# A minibinder against 3-hydroxyanthranilate 3,4-dioxygenase

The surface this binder covers on Burkholderia cenocepacia 3-hydroxyanthranilate 3,4-dioxygenase runs from the enzyme's N-terminal segment, across a proline-rich loop, to a strand-lined pocket and the hydrophobic helix beside it. The binder has 74 residues, forming three helices with a long loop after the first. All structures and outcomes here are computed predictions, with no experiment behind them.

Target sequence: MLSYGKPFNFQRWIDEHVHLLKPPVGNQQVWQDSDFIVTVVGGPNRRTDYHDDPLEEFFYQLRGNAYLNLWIDGKRERVELKEGDVFLLPPHVRHSPQRPESGSACLVIERQRPEGTVDGFEWYCDACGERVHRVELQLKSIVNDLPPLFDAFYESEEKRRCPRCGVVHPGKQGRTD

Starting binder: MSKLSAADRERIRRLVAAAADRRNGPAPDPAEAYLPISPAQAELNRVALDLAEEFKDDPEGMEELEDLMDLLQI

Structure prediction before any mutation:
């Protein structure tokens, strides 16, 4: 039995879903109930948090341009995802995807997480680079627990205060360039 | 004061969870050129688009909706 159906034309599938590849929906998962989590991600979109995925993430920038802000060896780095680029992000590399272009589309492949593993979400000081805050949870808990954790960070000057330099992180207005 | 109601947040939350559950995926149809969107994902999309229409003149509500949808789809 071909549990995930027959091959299909991916570009036509994307064209038929373009109305969802933008706010408020943003992205569309290609197959349900699969070990590979295969998603087409649109734009525009910006985030000021950094994601700590315990597994690899694969990117193929199909249409338009995007970039990832990363932390590599304690330094902020920017990795461009130009139209046509592929990129394999190693586990635990902190990344913050930025997708400024309307009409852009990126194929993103992730894996289902092993039981008991966690994803992390972090903010870094725009002034000195110190980690300001981290939350972590199992993937299955994101729906219930992640929104209140993000709200608690954004609503608290004390949680947003850099432990090193004292500058208060601006939350959603944080640096994305 | 949240513009996105508690009831709508709960409905979105439940639909995201249902769409992610491996047991709720559509049954394969060998005659299809590609897999259909699962019923839970289709309803989530519809709810999000309907709320966006309600918030079309309410930038604060639109932002709350967009932020929640972005957060729940990592």
């Amino acid at each position: 039995m071909l549990s995930y159906g027959k091959p299909f034309n991916f570009q036509r599938w994307i064209d038929e879903h373009v109305h969802l590849l933008k706010p408020p929906v943003g992205n569309q998962q290609v197959w349900q109930d699969s070990d590979f989590i295969v998603t087409v991600v649109g734009g525009p979109n910006r985030r000021t948090d950094y994601h700590d995925d315990p597994l690899e993430e694969f990117f193929y920038q199909l249409r338009g341009n995007a970039y990832l802000n990363l932390w590599i060896d304690g330094k902020r780095e920017r990795v461009e995802l130009k139209e046509g680029d592929v990129f394999l992000l190693p586990p635990h590399v902190r990344h913050s995807p930025q997708r400024p272009e309307s009409g852009s589309a990126c194929l993103v492949i992730e894996r289902q997480r092993p039981e008991g593993t966690v994803d992390g979400f972090e903010w870094y000081c725009d002034a000195c680079g110190e980690r300001v805050h981290r939350v972590e949870l199992q993937l299955k808990s994101i729906v219930n627990d992640l929104p209140p954790l993000f709200d608690a960070f954004y609503e608290s000057e004390e949680k947003r205060r850099c432990p090193r330099c004292g500058v208060v992180h601006p939350g959603k207005q944080g640096r994305t360039d | 004061m949240s513009k996105l109601s508690a009831a709508d947040r709960e409905r979105i939350r439940r639909l995201v969870a249902a769409a992610a559950d491996r047991r709720n995926g559509p049954a394969p149809d060998p005659a299809e050129a590609y897999l259909p969107i699962s019923p839970a994902q289709a309803e989530l999309n519809r709810v999000a688009l309907d709320l966006a229409e309600e918030f079309k003149d309410d930038p604060e509500g639109m932002e709350e909706l967009e932020d929640l949808m972005d957060l729940l789809q990592i």

Each design adds mutations to the baseline, the best binder so far.

## The proline-rich ridge and its surroundings

Mutating binder Ala48 to Met leaves computed binding about the same. In helix 2, alanine only grazes target Pro24 and Val25, while methionine rests against both. This suits a nonpolar ridge, but contacts with target Val143 and Pro147 loosen, perhaps cancelling the gain. Alanine stays.

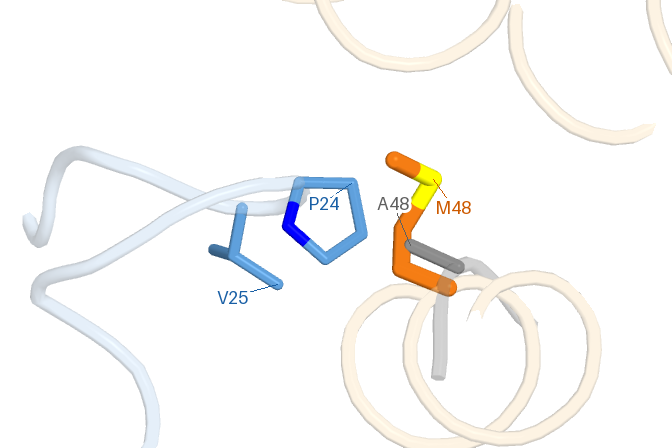
Ala48 to Met beside target Pro24 and Val25, with the old side chain gray, the new one orange and target residues blue. The close-ups each come from a single predicted structure, whose polar contacts are dashed; a bond that most other predictions lack is treated as absent in the text.

Tyr34 to His, Asn45 to Ile and Met69 to Phe together are predicted to be strongly deleterious. In the baseline, Tyr34 hydrogen-bonds to target Glu16, Asn45 to target Gln28, and Met69 lies against target Pro24. The mutant cannot be placed reliably, so its contacts explain nothing, and all three mutations are dropped.

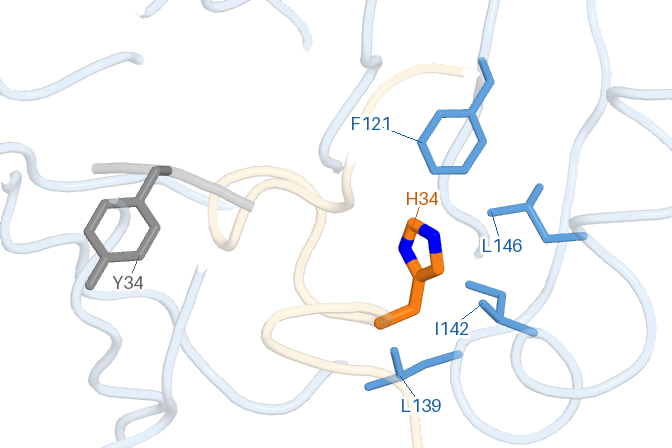
Tyr34 to His, with the old binder overlaid on the new pose, near target Phe121, Leu139, Ile142 and Leu146.

Pro30 to Trp is predicted to be neutral and is not kept. Neither residue holds a steady target contact from this loop position. The binder does shift, moving its Arg13 from target Val143 and Asn144 toward Pro147 and Asp151.

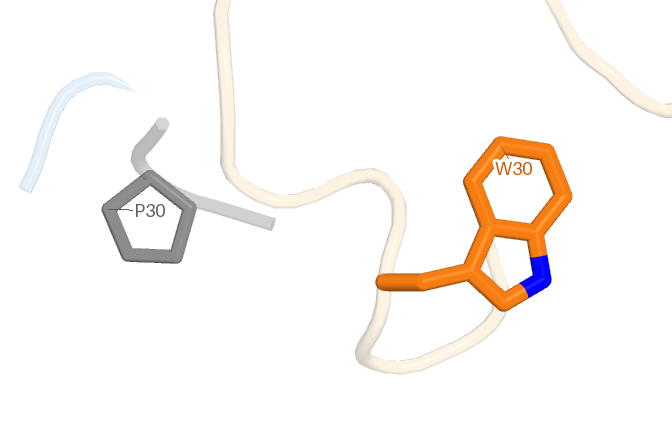
Pro30 to Trp, with the old binder overlaid on the new pose and no target residue close enough to draw.

With Ile37 to Val, Ala52 to Met and Ile74 to Val, predicted affinity falls, and the baseline stands. Val37 loses isoleucine's contact with target His17, while Met52 meets target Pro24 just as alanine does. At the binder's C-terminus, Val74 keeps target Phe121 and Ile142 but loses Leu139. Either shortened side chain could be responsible.

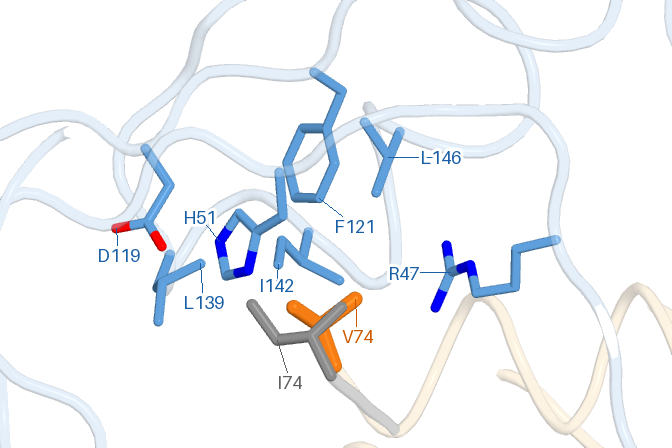
Ile74 to Val among target His51, Phe121, Leu139 and Ile142.

Ala33 to Tyr makes no real difference to computed binding and is set aside. Like alanine, the ring only skims target Lys6, Pro7 and Phe8, so the added bulk in the loop apparently finds nowhere to bury itself.

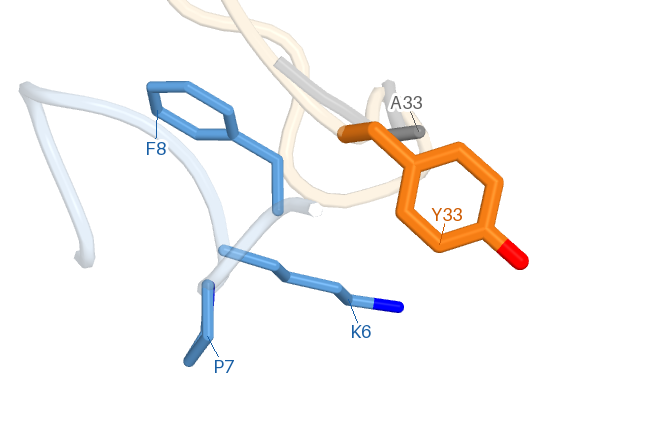
Ala33 to Tyr beside target Lys6, Pro7 and Phe8.

Leu65 to Phe with Met69 to Ile is predicted to destabilize the complex greatly. Both lie in helix 3. Phe65 retains leucine's contact with target Pro24, but Ile69 hardly reaches it, and the pose shifts. A branched side chain may follow this ridge less well than flexible methionine, although the pair cannot be separated. Neither is kept.

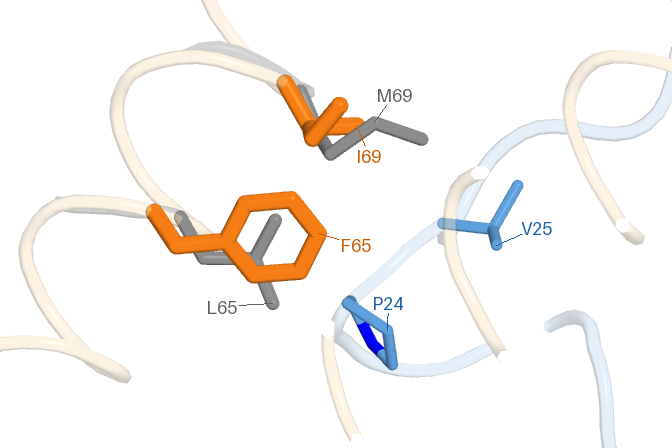
Leu65 to Phe and Met69 to Ile at target Pro24 and Val25.

## The pocket mouth and the long loop

Computed binding goes down with Tyr34 to Met, Asp70 to Tyr and Gln73 to Phe, so the starting binder remains the baseline. Met34 still touches target Phe8 and Trp13 but lacks the hydrogen bond to Glu16. Phe73 stays against target Asn27 and loses the bond to Val25's backbone. Tyr70 reaches the backbone of target Gly42 but gives up the salt bridge with Arg47, a plausible cost of removing the charge.

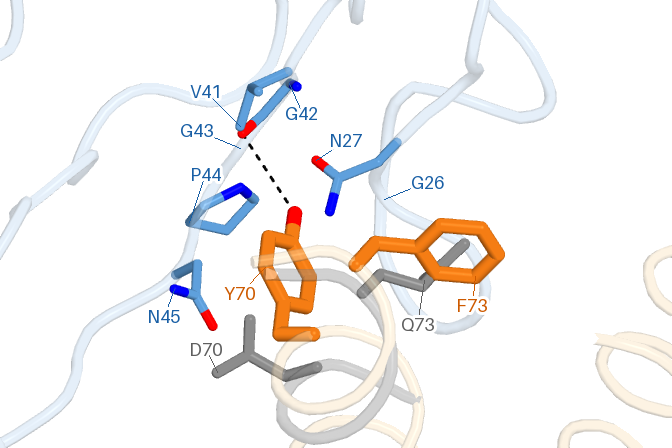
Asp70 to Tyr and Gln73 to Phe near target Gly26, Asn27, Gly42 and Asn45.

Computed binding goes up with Arg22 to Lys, Tyr34 to Asn and Gln73 to Tyr, and this design becomes the baseline. Lys22, in helix 1, trades a salt bridge with target Asp35 for a backbone hydrogen bond to Gln32. Asn34 leaves target Phe8, Trp13 and Glu16 for the backbone of Lys6, while Tyr73 lies against target Asn27 and Val41. The pose shifts, pairing binder Arg13 with target Asp151, but that pairing also appears in discarded designs. No single change can take the credit.

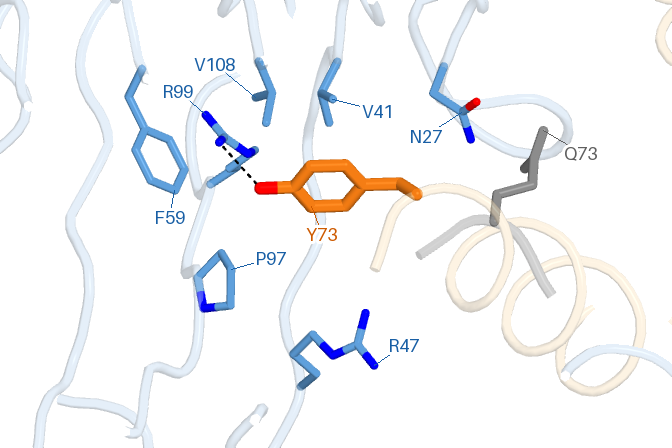
Gln73 to Tyr among target Asn27, Val41, Pro97 and Arg99.

## The target's N-terminal segment and nearby strand

Returning Asn34 to Tyr is predicted to be neutral, so asparagine stays. The ring now lies along target Met1 to Gly5, bonding to the backbone of Leu2 instead of Lys6. Losses elsewhere, including binder Glu63's salt bridge with target Lys172, may offset the broader contact.

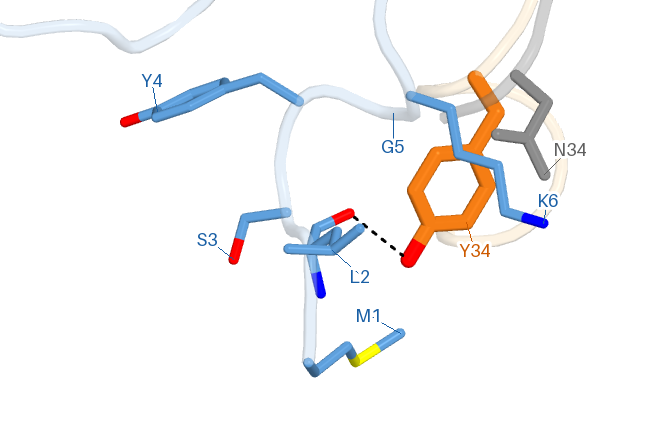
Asn34 to Tyr along target Met1 to Lys6.

Glu32 to Asp with Asn34 to Tyr leaves predicted affinity level and the baseline unchanged. Tyr34 again bonds to the backbone of target Leu2. Neither acid at binder position 32 engages the target steadily, which may be why shortening it matters little.

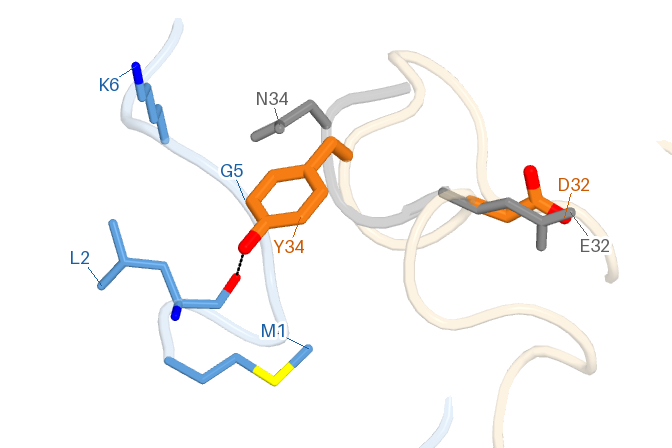
Glu32 to Asp and Asn34 to Tyr, with target Met1, Leu2, Gly5 and Lys6.

Ser38 to His is predicted to stabilize the complex and is carried forward. Serine only brushes target Gln32, whereas histidine settles against target Trp31 and Gln32 and hydrogen-bonds to the backbone of Gln29. Imidazole offers both a flat face and polar nitrogens, which probably suits this partly aromatic, partly polar patch. The gain comes even though binder Asp70 loses its salt bridge with target Arg47.

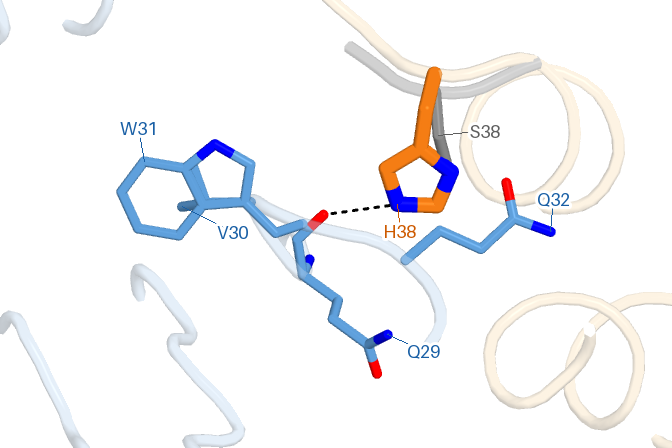
Ser38 to His beside target Gln29, Val30, Trp31 and Gln32.

On this baseline, Asn34 to Tyr is expected to hurt badly and is rejected. Tyrosine abandons the backbone of target Lys6 for its original site on Phe8, Trp13 and Glu16. The pose shifts, and binder Arg13 loses target Asp151. Since the same mutation is neutral alongside Ser38, Tyr34 and His38 may favor incompatible placements of the loop.

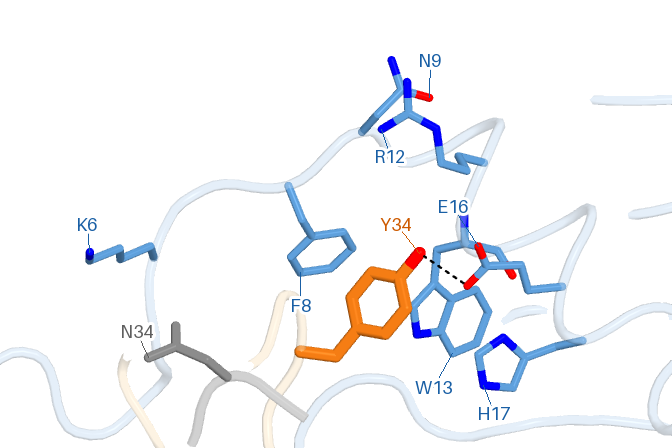
Asn34 to Tyr near target Lys6, Phe8, Trp13 and Glu16.

## The pocket interior and the loop's flanks

Gln41 to Tyr with Ile74 to Val makes predicted affinity fall sharply, and both are discarded. In helix 2, Tyr41 still bonds to target Gln29 but loses glutamine's hold on that residue's backbone and on Gln28. Val74 keeps target His51 and Phe121 while exchanging Ile142 for Leu139. Valine may underfill the pocket, though neither design containing it isolates the effect.

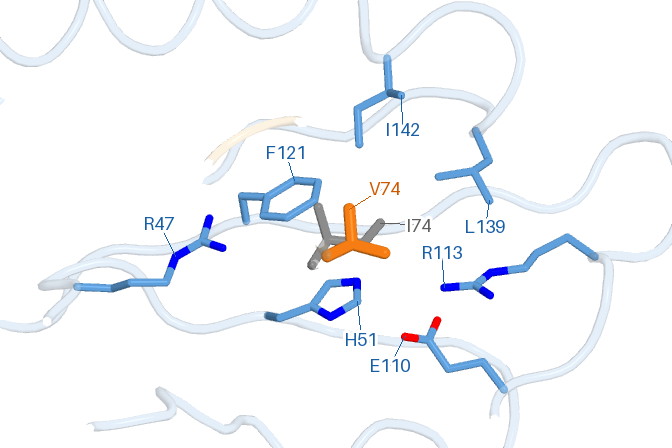
Ile74 to Val surrounded by target Arg47, His51, Phe121, Leu139 and Ile142.

Ala31 to Glu with Tyr73 to Gln is expected to help slightly, and both enter the baseline. Binder position 31 has no lasting target contact before or after. Gln73 gives up the ring's packing against target Pro97, Arg99 and Val108, but still touches Val41, still bonds to Arg99 and adds a hydrogen bond to Asn45. An amide may suit this polar rim, but the small gain could come from either mutation.

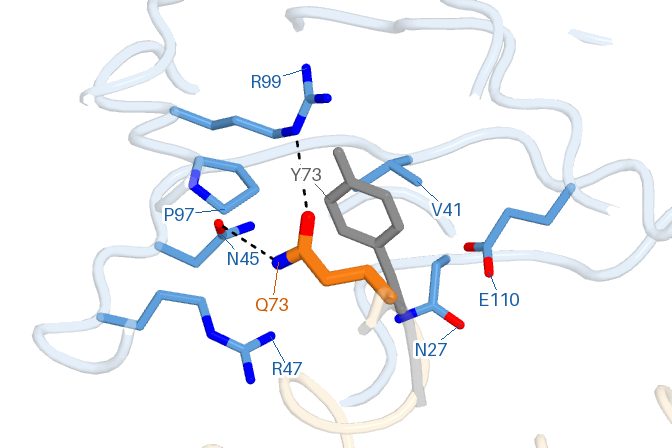
Tyr73 to Gln among target Val41, Asn45, Pro97 and Arg99.

Ala33 to Asn with Pro36 to Tyr is predicted to be deleterious and is dropped. Asn33 bonds to the backbone of target Gln32, where alanine only skims the N-terminal segment. Tyr36 keeps the backbone bond to target Trp13 and adds contacts with Phe8, Glu16 and His17. However, binder Pro26 and Pro28 let go of target Gln32. Competition for that residue, or loss of proline's rigidity, may outweigh the new contacts.

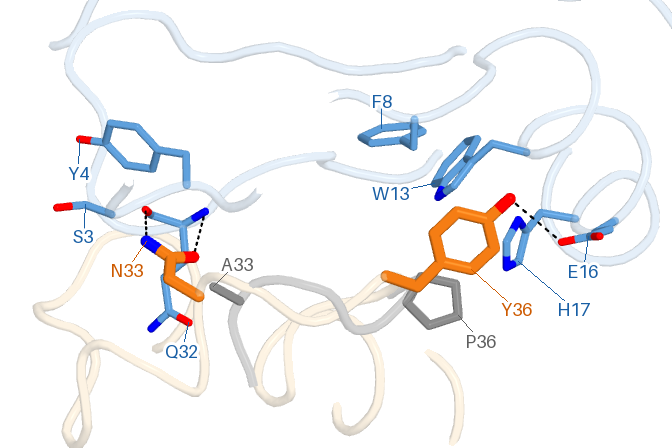
Ala33 to Asn and Pro36 to Tyr, with target Phe8, Trp13, Glu16, His17 and Gln32.

Ala27 to Asn with Gln73 to Trp leaves computed binding essentially unchanged, and neither is adopted. Binder residue 27 bonds to target Asp33 through its backbone, which either side chain allows. Trp73 replaces hydrogen bonds to target Asn45 and Arg99 with broader packing against target Asn27, Val41, Pro97 and Arg99, apparently an even trade.

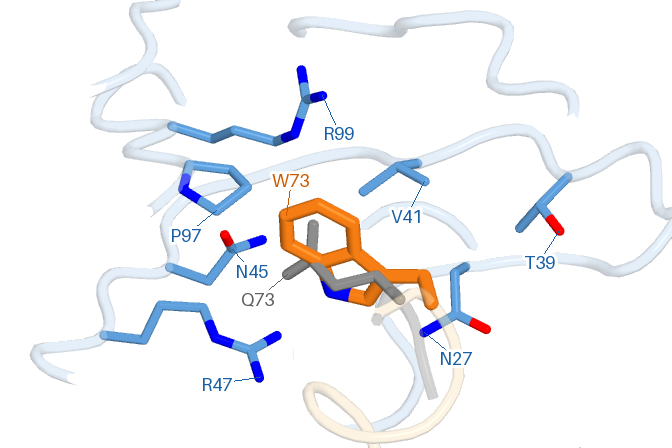
Gln73 to Trp among target Asn27, Val41, Asn45, Pro97 and Arg99.

## The whole interface

The best design carries Arg22 to Lys, Ala31 to Glu, Tyr34 to Asn and Ser38 to His, with Gln73 restored. Its computed binding is far better than the starting binder's, and its interface is modelled with confidence.

Final binder: MSKLSAADRERIRRLVAAAADKRNGPAPDPEEANLPIHPAQAELNRVALDLAEEFKDDPEGMEELEDLMDLLQI

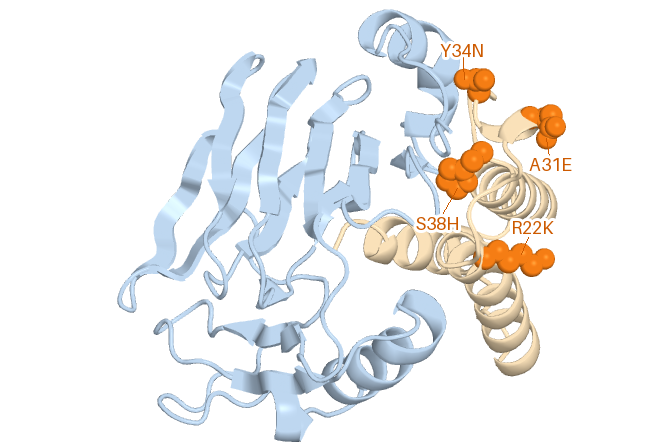
The final complex, with the target pale blue, the binder pale orange and side chains that differ from the start as orange spheres.

The predictions favor a binder that keeps its hydrophobic contacts: Leu65 and Met69 on target Pro24 and Val25; Leu68, Leu71 and Leu72 along the target helix from Ile142 to Phe150; and Ile74 against target His51, Phe121 and Ile142. Polar residues surround these, with binder Arg13 paired to target Asp151, and binder Gln41 and Asn45 bonding to target Gln29 and Gln28.

In the binder's loop, the clearest preference is for histidine at position 38, which both packs and hydrogen-bonds, accompanied by small, polar asparagine at 34. Position 73 appears to accept either an amide or a large aromatic.

The predictions argue against pairing Tyr34 with His38. Less certainly, because these mutations come in groups, they discourage shortening Ile74 or replacing Pro36, Gln41, Met69 or Asp70. Extra bulk at binder positions 30, 33 and 48 brings no predicted gain, so a new contact is best judged by what it displaces across the whole interface.